Scientist: What kind of surface does the binder cover on this HPt domain-containing protein from Eubacteriales?

Colleague: A mostly helical face, with nonpolar patches bordered by charged side chains. A 66-residue minibinder lays two helices across it. All structures and binding outcomes here are computed, not measured.

Scientist: The target sequence is: MQRTDRAAFGISDFYEAVGGDLDEVIDRLEDLDMVKENLLDFSEDTAYAELTENLRKNDSKDAFRAAHTLKGICYTFGIGRLGDSAAAICEELRRGAFPTGEMTERLTKEYDLVIRAIGRLRDGR

The starting binder is: MERRRRKKKEKFERLLERLRKYISELVEEDLRFGKDGDGDNREWYERAFEELLEFFERFFERYLGR

The two are predicted to dock like this:
Amino acid sequence: MQRTDRAAFGISDFYEAVGGDLDEVIDRLEDLDMVKENLLDFSEDTAYAELTENLRKNDSKDAFRAAHTLKGICYTFGIGRLGDSAAAICEELRRGAFPTGEMTERLTKEYDLVIRAIGRLRDGR
Amino acid sequence: MERRRRKKKEKFERLLERLRKYISELVEEDLRFGKDGDGDNREWYERAFEELLEFFERFFERYLGR
Repeated sequence: MQRTDRAAFGISDFYEAVGGDLDEVIDRLEDLDMVKENLLDFSEDTAYAELTENLRKNDSKDAFRAAHTLKGICYTFGIGRLGDSAAAICEELRRGAFPTGEMTERLTKEYDLVIRAIGRLRDGR
Repeated sequence: MERRRRKKKEKFERLLERLRKYISELVEEDLRFGKDGDGDNREWYERAFEELLEFFERFFERYLGR
């Protein structure tokens, strides 16, 4: 069983890998090349890092803001699984609670999944 | 050269307008769903809205100028 190294990993494969909705993203953003360029820069966004840092510092207001920002970015790009994990944390903070360890573990797992999928998109494999 | 840069700028401005509408709808839904009259929450959402716009403007600057 041999896959060619030039088997394309394209934007459609990316959305399948992250559990997103490519049709919705096309409808919203229209330009798939621009979508790809923005996705390749996704790791440069600081919302995830700010969320984890502010949770560690017990800064609920700044953690809420970072979670909300991450949710918004994810939903704009159609990355619904990571967006949902950020939304769940956002909801806990709104209620005056901090997320559980399982919730933060899920956030990290979904973020790593997206970052790995972006790497595959960048490499085309 | 100037013509190509102007075309990229026009394309991004149209996209930014569509994104602004979408992001506004997301923030409005959060205000309706999560708010029961707390003025502090409104400011949190307004700052979140501006951060989303700044996020996309940073991508515009990189995409347009580089």

Call the best design so far the template. What does the first trial, R18E/V27A, do to it?

Colleague: Binder Arg18 forms a salt bridge with target Glu30 and hydrogen-bonds to the backbone of target Asp27 and Arg28, while binder Val27 grazes target His68. The variant scores below the template and cannot be placed reliably. A glutamate facing target Glu30 may be repelled.

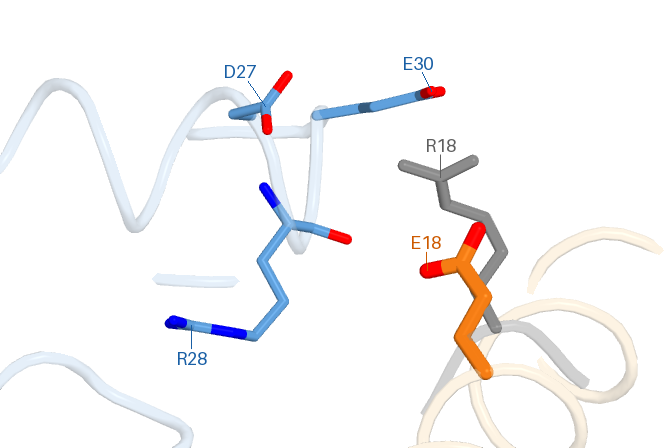
R18E is overlaid on the earlier pose, with the old side chain gray, the new one orange, and target Asp27, Arg28 and Glu30 blue. Here and below, any dashes link polar atoms that lie close in one sampled model; some don't hold up in repeat predictions, and the text doesn't count them.

Scientist: What about L52M/R62Y?

Colleague: Binder Leu52 rests against target Thr69, Gly72 and Ile73, and binder Arg62 pairs with target Asp41. Predicted affinity is lower, again without a dependable bound structure. Either the leucine's fit or the charge pair could matter.

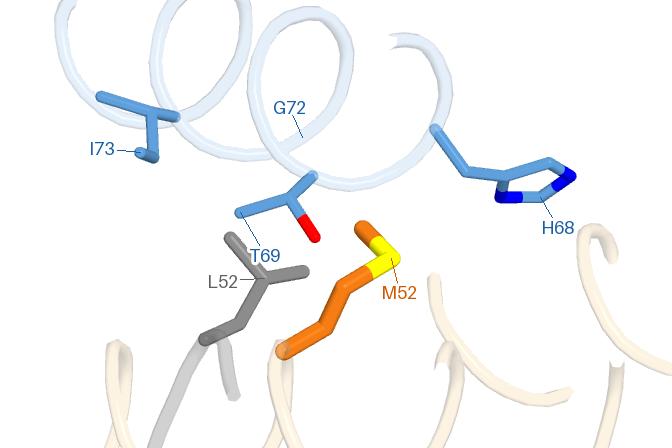
L52M is shown with target His68, Thr69, Gly72 and Ile73.

Scientist: And F55L/R58Q?

Colleague: Binder Phe55 lies against target Asp45 and Ile73, and binder Arg58 just reaches that aspartate. The pair is predicted to be harmful. Its placement is too uncertain for contacts to explain why.

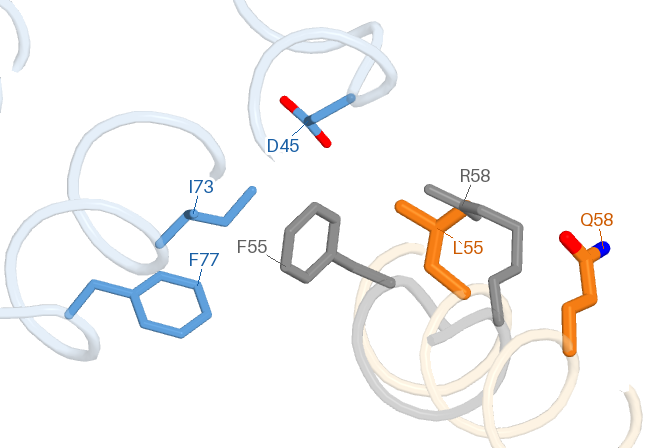
F55L/R58Q is overlaid on the earlier pose beside target Asp45, Ile73 and Phe77.

Scientist: How does V27F/Y45I fare?

Colleague: Binder Val27 skims target His68, while binder Tyr45 covers target Phe64 and His68 and hydrogen-bonds to target Arg94. This comes out ahead in the prediction and becomes the template. Binder Phe27 now presses on the histidine, and binder Ile45 keeps both ring contacts without the hydrogen bond. Target Arg94 pairs with binder Asp30 instead. Fuller packing or the new salt bridge may be responsible.

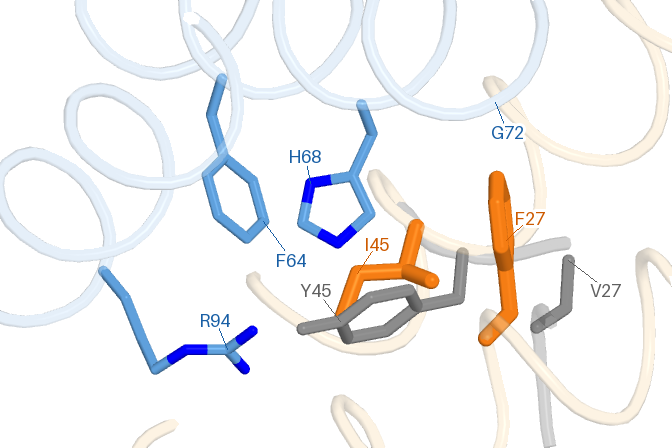
V27F/Y45I is shown with target Phe64, His68, Gly72 and Arg94.

Scientist: What happens with Y22F/F33K?

Colleague: Binder Tyr22 touches target Arg28 and Thr76, hydrogen-bonding to the arginine, and binder Phe33 has no lasting partner. Predicted affinity is higher, so both substitutions stay. Binder Phe22 gives up the hydrogen bond but nestles against target Arg28, Tyr75 and Thr76, suggesting that the ring matters more than the hydroxyl. Binder Lys33 sits near the like charge of target Lys71, which offers no obvious benefit.

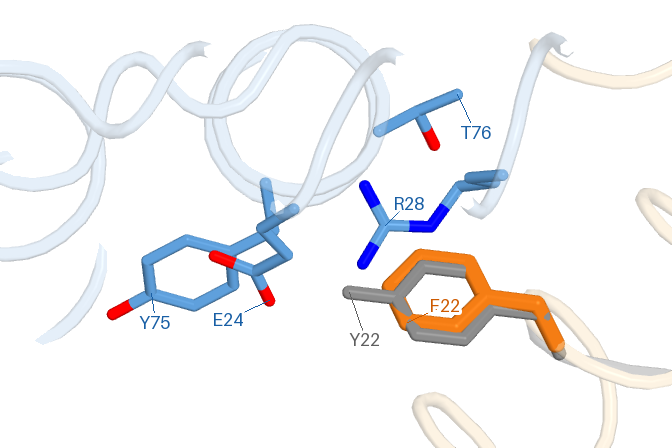
Y22F is shown with target Glu24, Arg28, Tyr75 and Thr76.

Scientist: And L26D/F27Y?

Colleague: Binder Leu26 leans on target Tyr75, and binder Phe27 lightly touches target His68 and Gly72 in this template. The variant scores below it. Binder Asp26 only brushes target His68 and Lys71, binder Tyr27 holds no stable contact, and binder Phe22 loses target Thr76. Aspartate is costly to strip of water, so it probably replaces leucine poorly beside an aromatic ring.

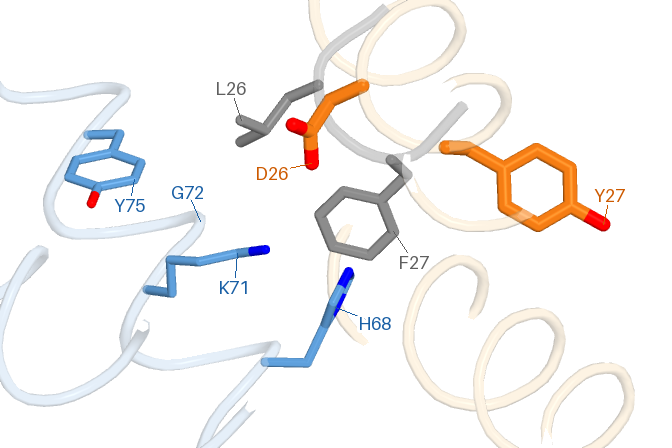
L26D/F27Y is shown with target His68, Lys71, Gly72 and Tyr75.

Scientist: What does F27L/D38Q do?

Colleague: Binder Phe27 has those same light contacts, and Asp38, in the binder's loop, grazes target Arg94. The pair comes out behind in the prediction. Neither replacement keeps hold of the target, perhaps because leucine lacks the ring's reach and glutamine lacks the charge.

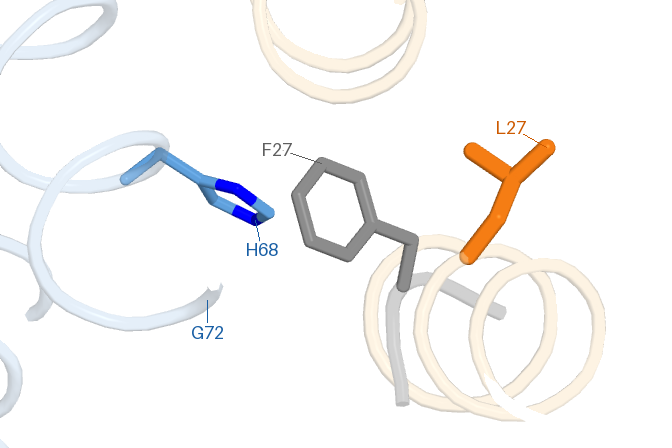
F27L is shown with target His68 and Gly72.

Scientist: How about R18E/N41V?

Colleague: Binder Arg18 engages target Glu30 and the backbone of target Asp27, and binder Asn41 meets target Phe64. Predicted affinity is lower. Binder Val41 still meets that ring, but binder Glu18 loses the arginine's contacts. Repulsion from the acidic patch would fit both trials containing R18E, though neither isolates it.

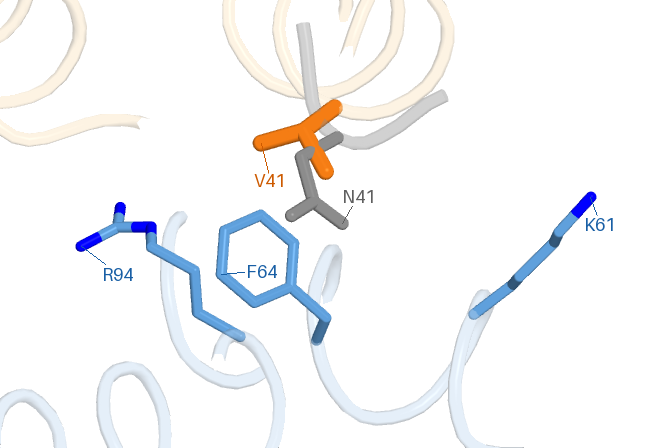
N41V is shown with target Lys61, Phe64 and Arg94.

Scientist: And R18N/F55T?

Colleague: Binder Arg18 starts with the same partners, and binder Phe55 here lies on target Asp45 and Phe77. The variant scores about level with the template and is not adopted. Binder Asn18 just reaches target Glu30, and binder Thr55 skims target Asp45 and Ile73. A new salt bridge from binder Arg62 to target Glu44 may compensate, but neither original side chain seems indispensable.

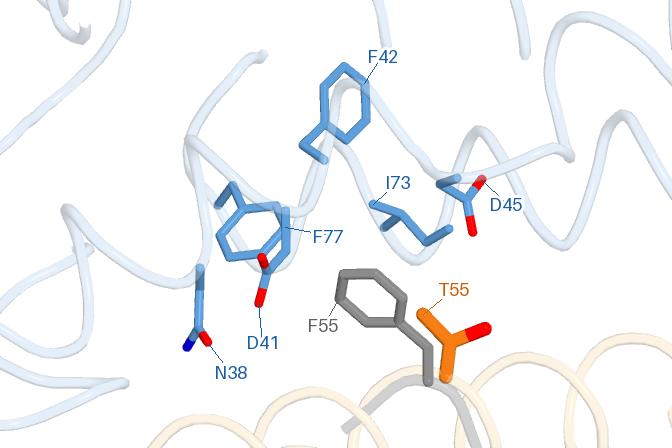
F55T is shown with target Asn38, Asp41, Phe42, Asp45, Ile73 and Phe77.

Scientist: What comes of R18K/F59K?

Colleague: Binder Arg18 still holds target Asp27 and Glu30, while binder Phe59 lies against target Glu37 and Asn38. The pair is predicted to be helpful and is carried forward. Binder Lys18 preserves the backbone hydrogen bond and salt bridge and touches target Arg28. Binder Lys59 keeps target Asn38 and pairs with target Asp45, and binder Tyr63 gains a hydrogen bond to target Asp31. Lysine plausibly suits this acidic stretch better than a nonpolar ring does.

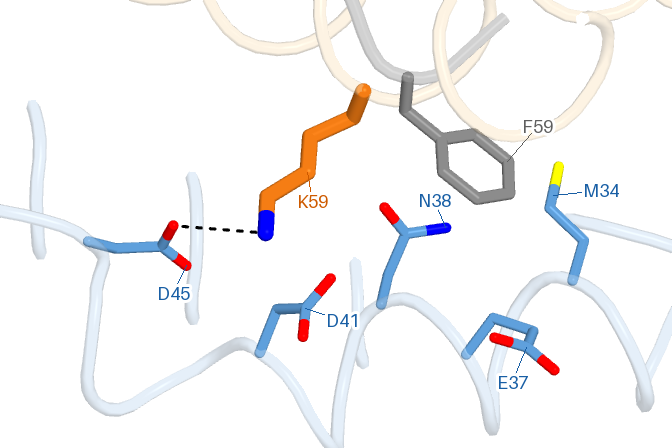
F59K is shown with target Met34, Glu37, Asn38, Asp41 and Asp45.

Scientist: What about I23L/R47E?

Colleague: Binder Ile23 brushes target Thr76, and binder Arg47 lies along target Arg65. This scores below the template. Binder Leu23 keeps the light touch, and binder Glu47 forms salt bridges with target Lys61 and Arg65. However, binder Leu19 loses target Arg28 and Leu29, and binder Phe22 loses target Thr76. That lost packing may outweigh the new charge pairs.

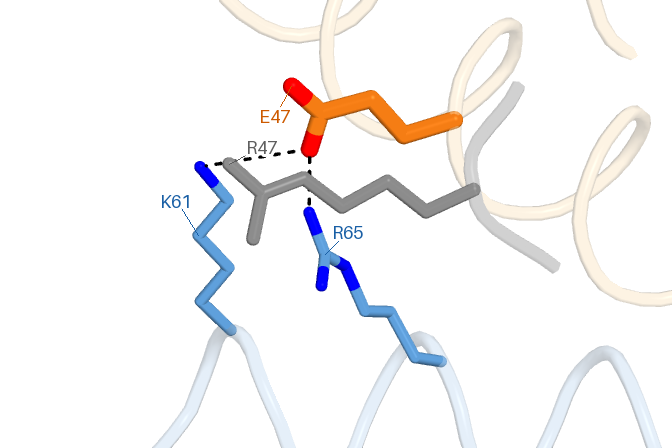
R47E is shown with target Lys61 and Arg65.

Scientist: And N41H/A48V?

Colleague: Binder Asn41 touches target Phe64 and hydrogen-bonds to the backbone of target Arg94, while binder Ala48 sits against target Arg65 and His68. Together they are predicted to be harmful to replace this way. Binder His41 touches both partners without the hydrogen bond, and binder Val48 adds target Thr69, but binder Lys33 loses a salt bridge to target Glu91. The extra bulk may shift neighboring contacts.

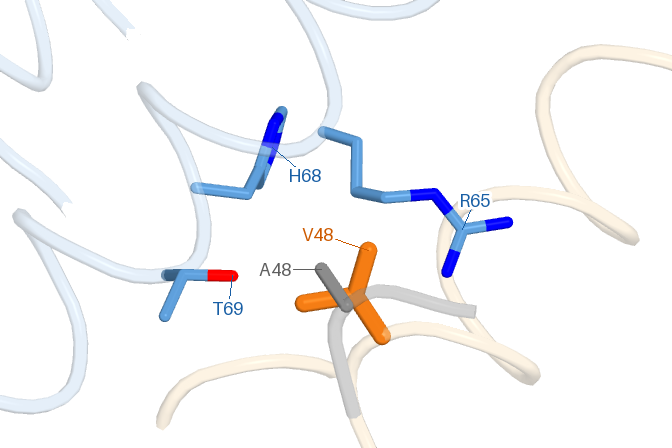
A48V is shown with target Arg65, His68 and Thr69.

Scientist: How does L15I/A48V do?

Colleague: Binder Leu15 contacts target Leu29, Glu30 and Met34, and binder Ala48 adjoins target Arg65 and His68. Predicted affinity is lower. Binder Ile15 misses the methionine, and binder Val48 reaches target Thr69 while binder Glu51 loses its hydrogen bond to that threonine. Both new side chains branch close to the backbone, which may fit these helical sites poorly.

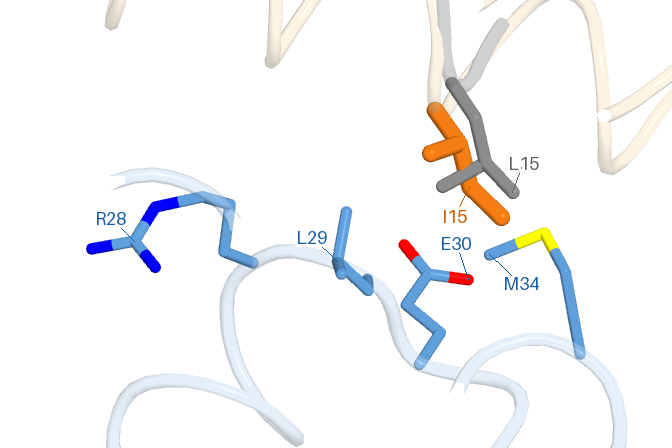
L15I is shown with target Arg28, Leu29, Glu30 and Met34.

Scientist: And L15I/N41H?

Colleague: Binder Leu15 covers that same patch, and binder Asn41 links target Phe64 and Arg94. The variant comes out behind in the prediction. Binder Ile15 again misses target Met34, binder His41 only grazes target Arg94, and binder Trp44 loses target Asp62 and Arg65. Thinner packing in both regions is a likely cause.

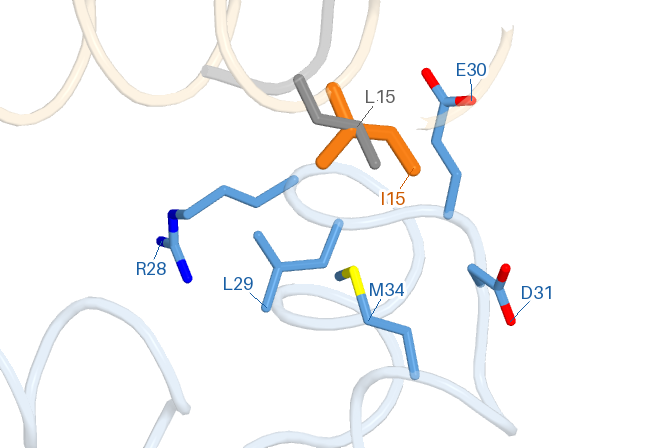
L15I is shown with target Arg28, Leu29, Glu30, Asp31 and Met34.

Scientist: What does G37E/F49I do?

Colleague: Neither Gly37 in the binder's loop nor Phe49 in its second helix has a regular target partner. The variant scores above the template and replaces it. Binder Glu37 forms a salt bridge with target Arg94, while binder Ile49 stays out of steady contact. Binder Phe27 settles onto target Gly72, though binder Asp30 loses a hydrogen bond to target His68. The new charge pair is a plausible reason, but an indirect effect of F49I remains possible.

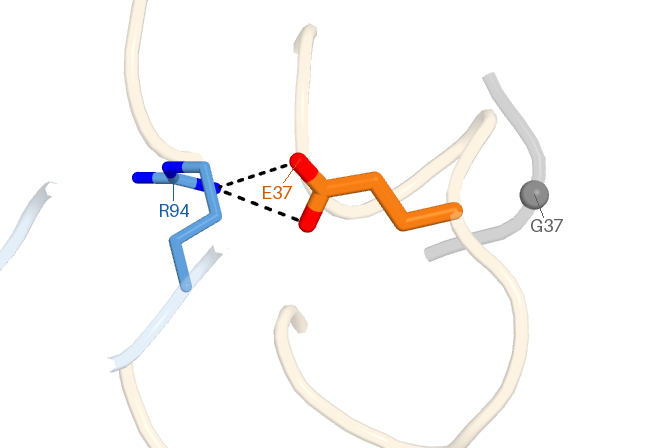
G37E is shown with target Arg94.

Scientist: What about N41H/R47E?

Colleague: Binder Asn41 rests on target Phe64, and binder Arg47 on target Arg65. Predicted affinity is lower. Binder His41 adds contact with target Arg94 as binder Glu37 stops packing there, so the two may compete. Binder Glu47 merely brushes target Lys61, which loses its salt bridge to binder Asp40.

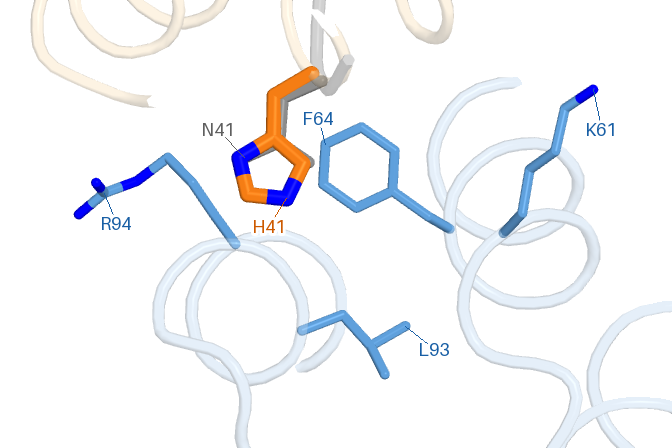
N41H is shown with target Lys61, Phe64, Leu93 and Arg94.

Scientist: And N41H/A48V on this template?

Colleague: Binder Asn41 meets target Phe64, and binder Ala48 meets target Arg65 and His68. The pair is again predicted to be harmful. Binder His41 adds target Arg94 and binder Val48 keeps the alanine's partners, but nearby binder Asp40, Trp44 and Arg47 lose contacts. Crowding is again a reasonable inference.

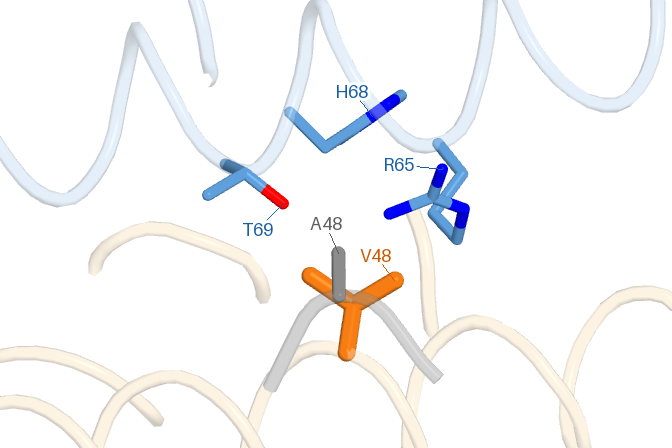
A48V is shown beside target Arg65, His68 and Thr69.

Scientist: How does R47E/A48V fare?

Colleague: Binder Arg47 and Ala48 both touch target Arg65, and the alanine also meets target His68. This scores below the template. Binder Glu47 pairs with target Arg65 and binder Val48 keeps both contacts, yet distant salt bridges from binder Lys11 and Arg14 to target Asp31 and Glu30 disappear. The binder may sit differently as a whole, though neither substitution can be blamed alone.

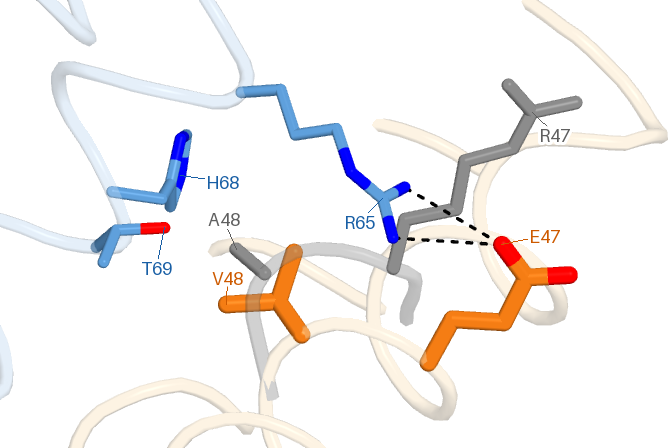
R47E/A48V is shown with target Arg65, His68 and Thr69.

Scientist: Which design is best overall?

Colleague: The one carrying R18K/Y22F/V27F/F33K/G37E/Y45I/F49I/F59K, whose predicted affinity is far higher than the starting binder's. Its sequence is: MERRRRKKKEKFERLLEKLRKFISELFEEDLRKGKDEDGDNREWIERAIEELLEFFERKFERYLGR

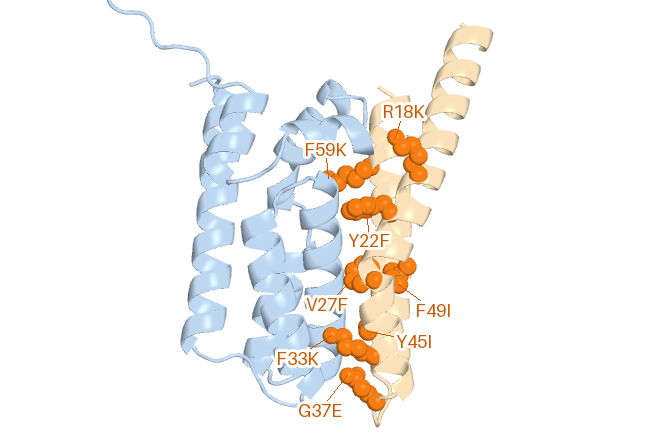
The final complex has the target in pale blue and the binder in pale orange, with side chains that differ from the start as orange spheres.

Scientist: So what does this target want from a binder?

Colleague: The predictions favor a nonpolar core. Binder Leu15 and Leu19 cover the patch around target Leu29, binder Phe22 and Leu26 meet target Tyr75, and binder Phe27, Trp44 and Ile45 cover the stretch around target Phe64 and His68. Binder Leu52, Phe55 and Phe56 lie over the region of target Ile73 and Phe77, although threonine at binder position 55 is tolerated in one pairing.

Around that core they favor complementary charges: positive side chains at binder positions 18, 59 and 62 for target Glu30, Asp45 and Asp41, and negative ones at binder positions 30 and 37 for target Arg94.

Because the substitutions come in pairs, advice on any single position is tentative. On the binder, the predictions argue against acids at 18, 26 and 47, isoleucine at 15, leucine or tyrosine at 27, histidine at 41 and valine at 48. They favor a new salt bridge when most of the existing interface survives it.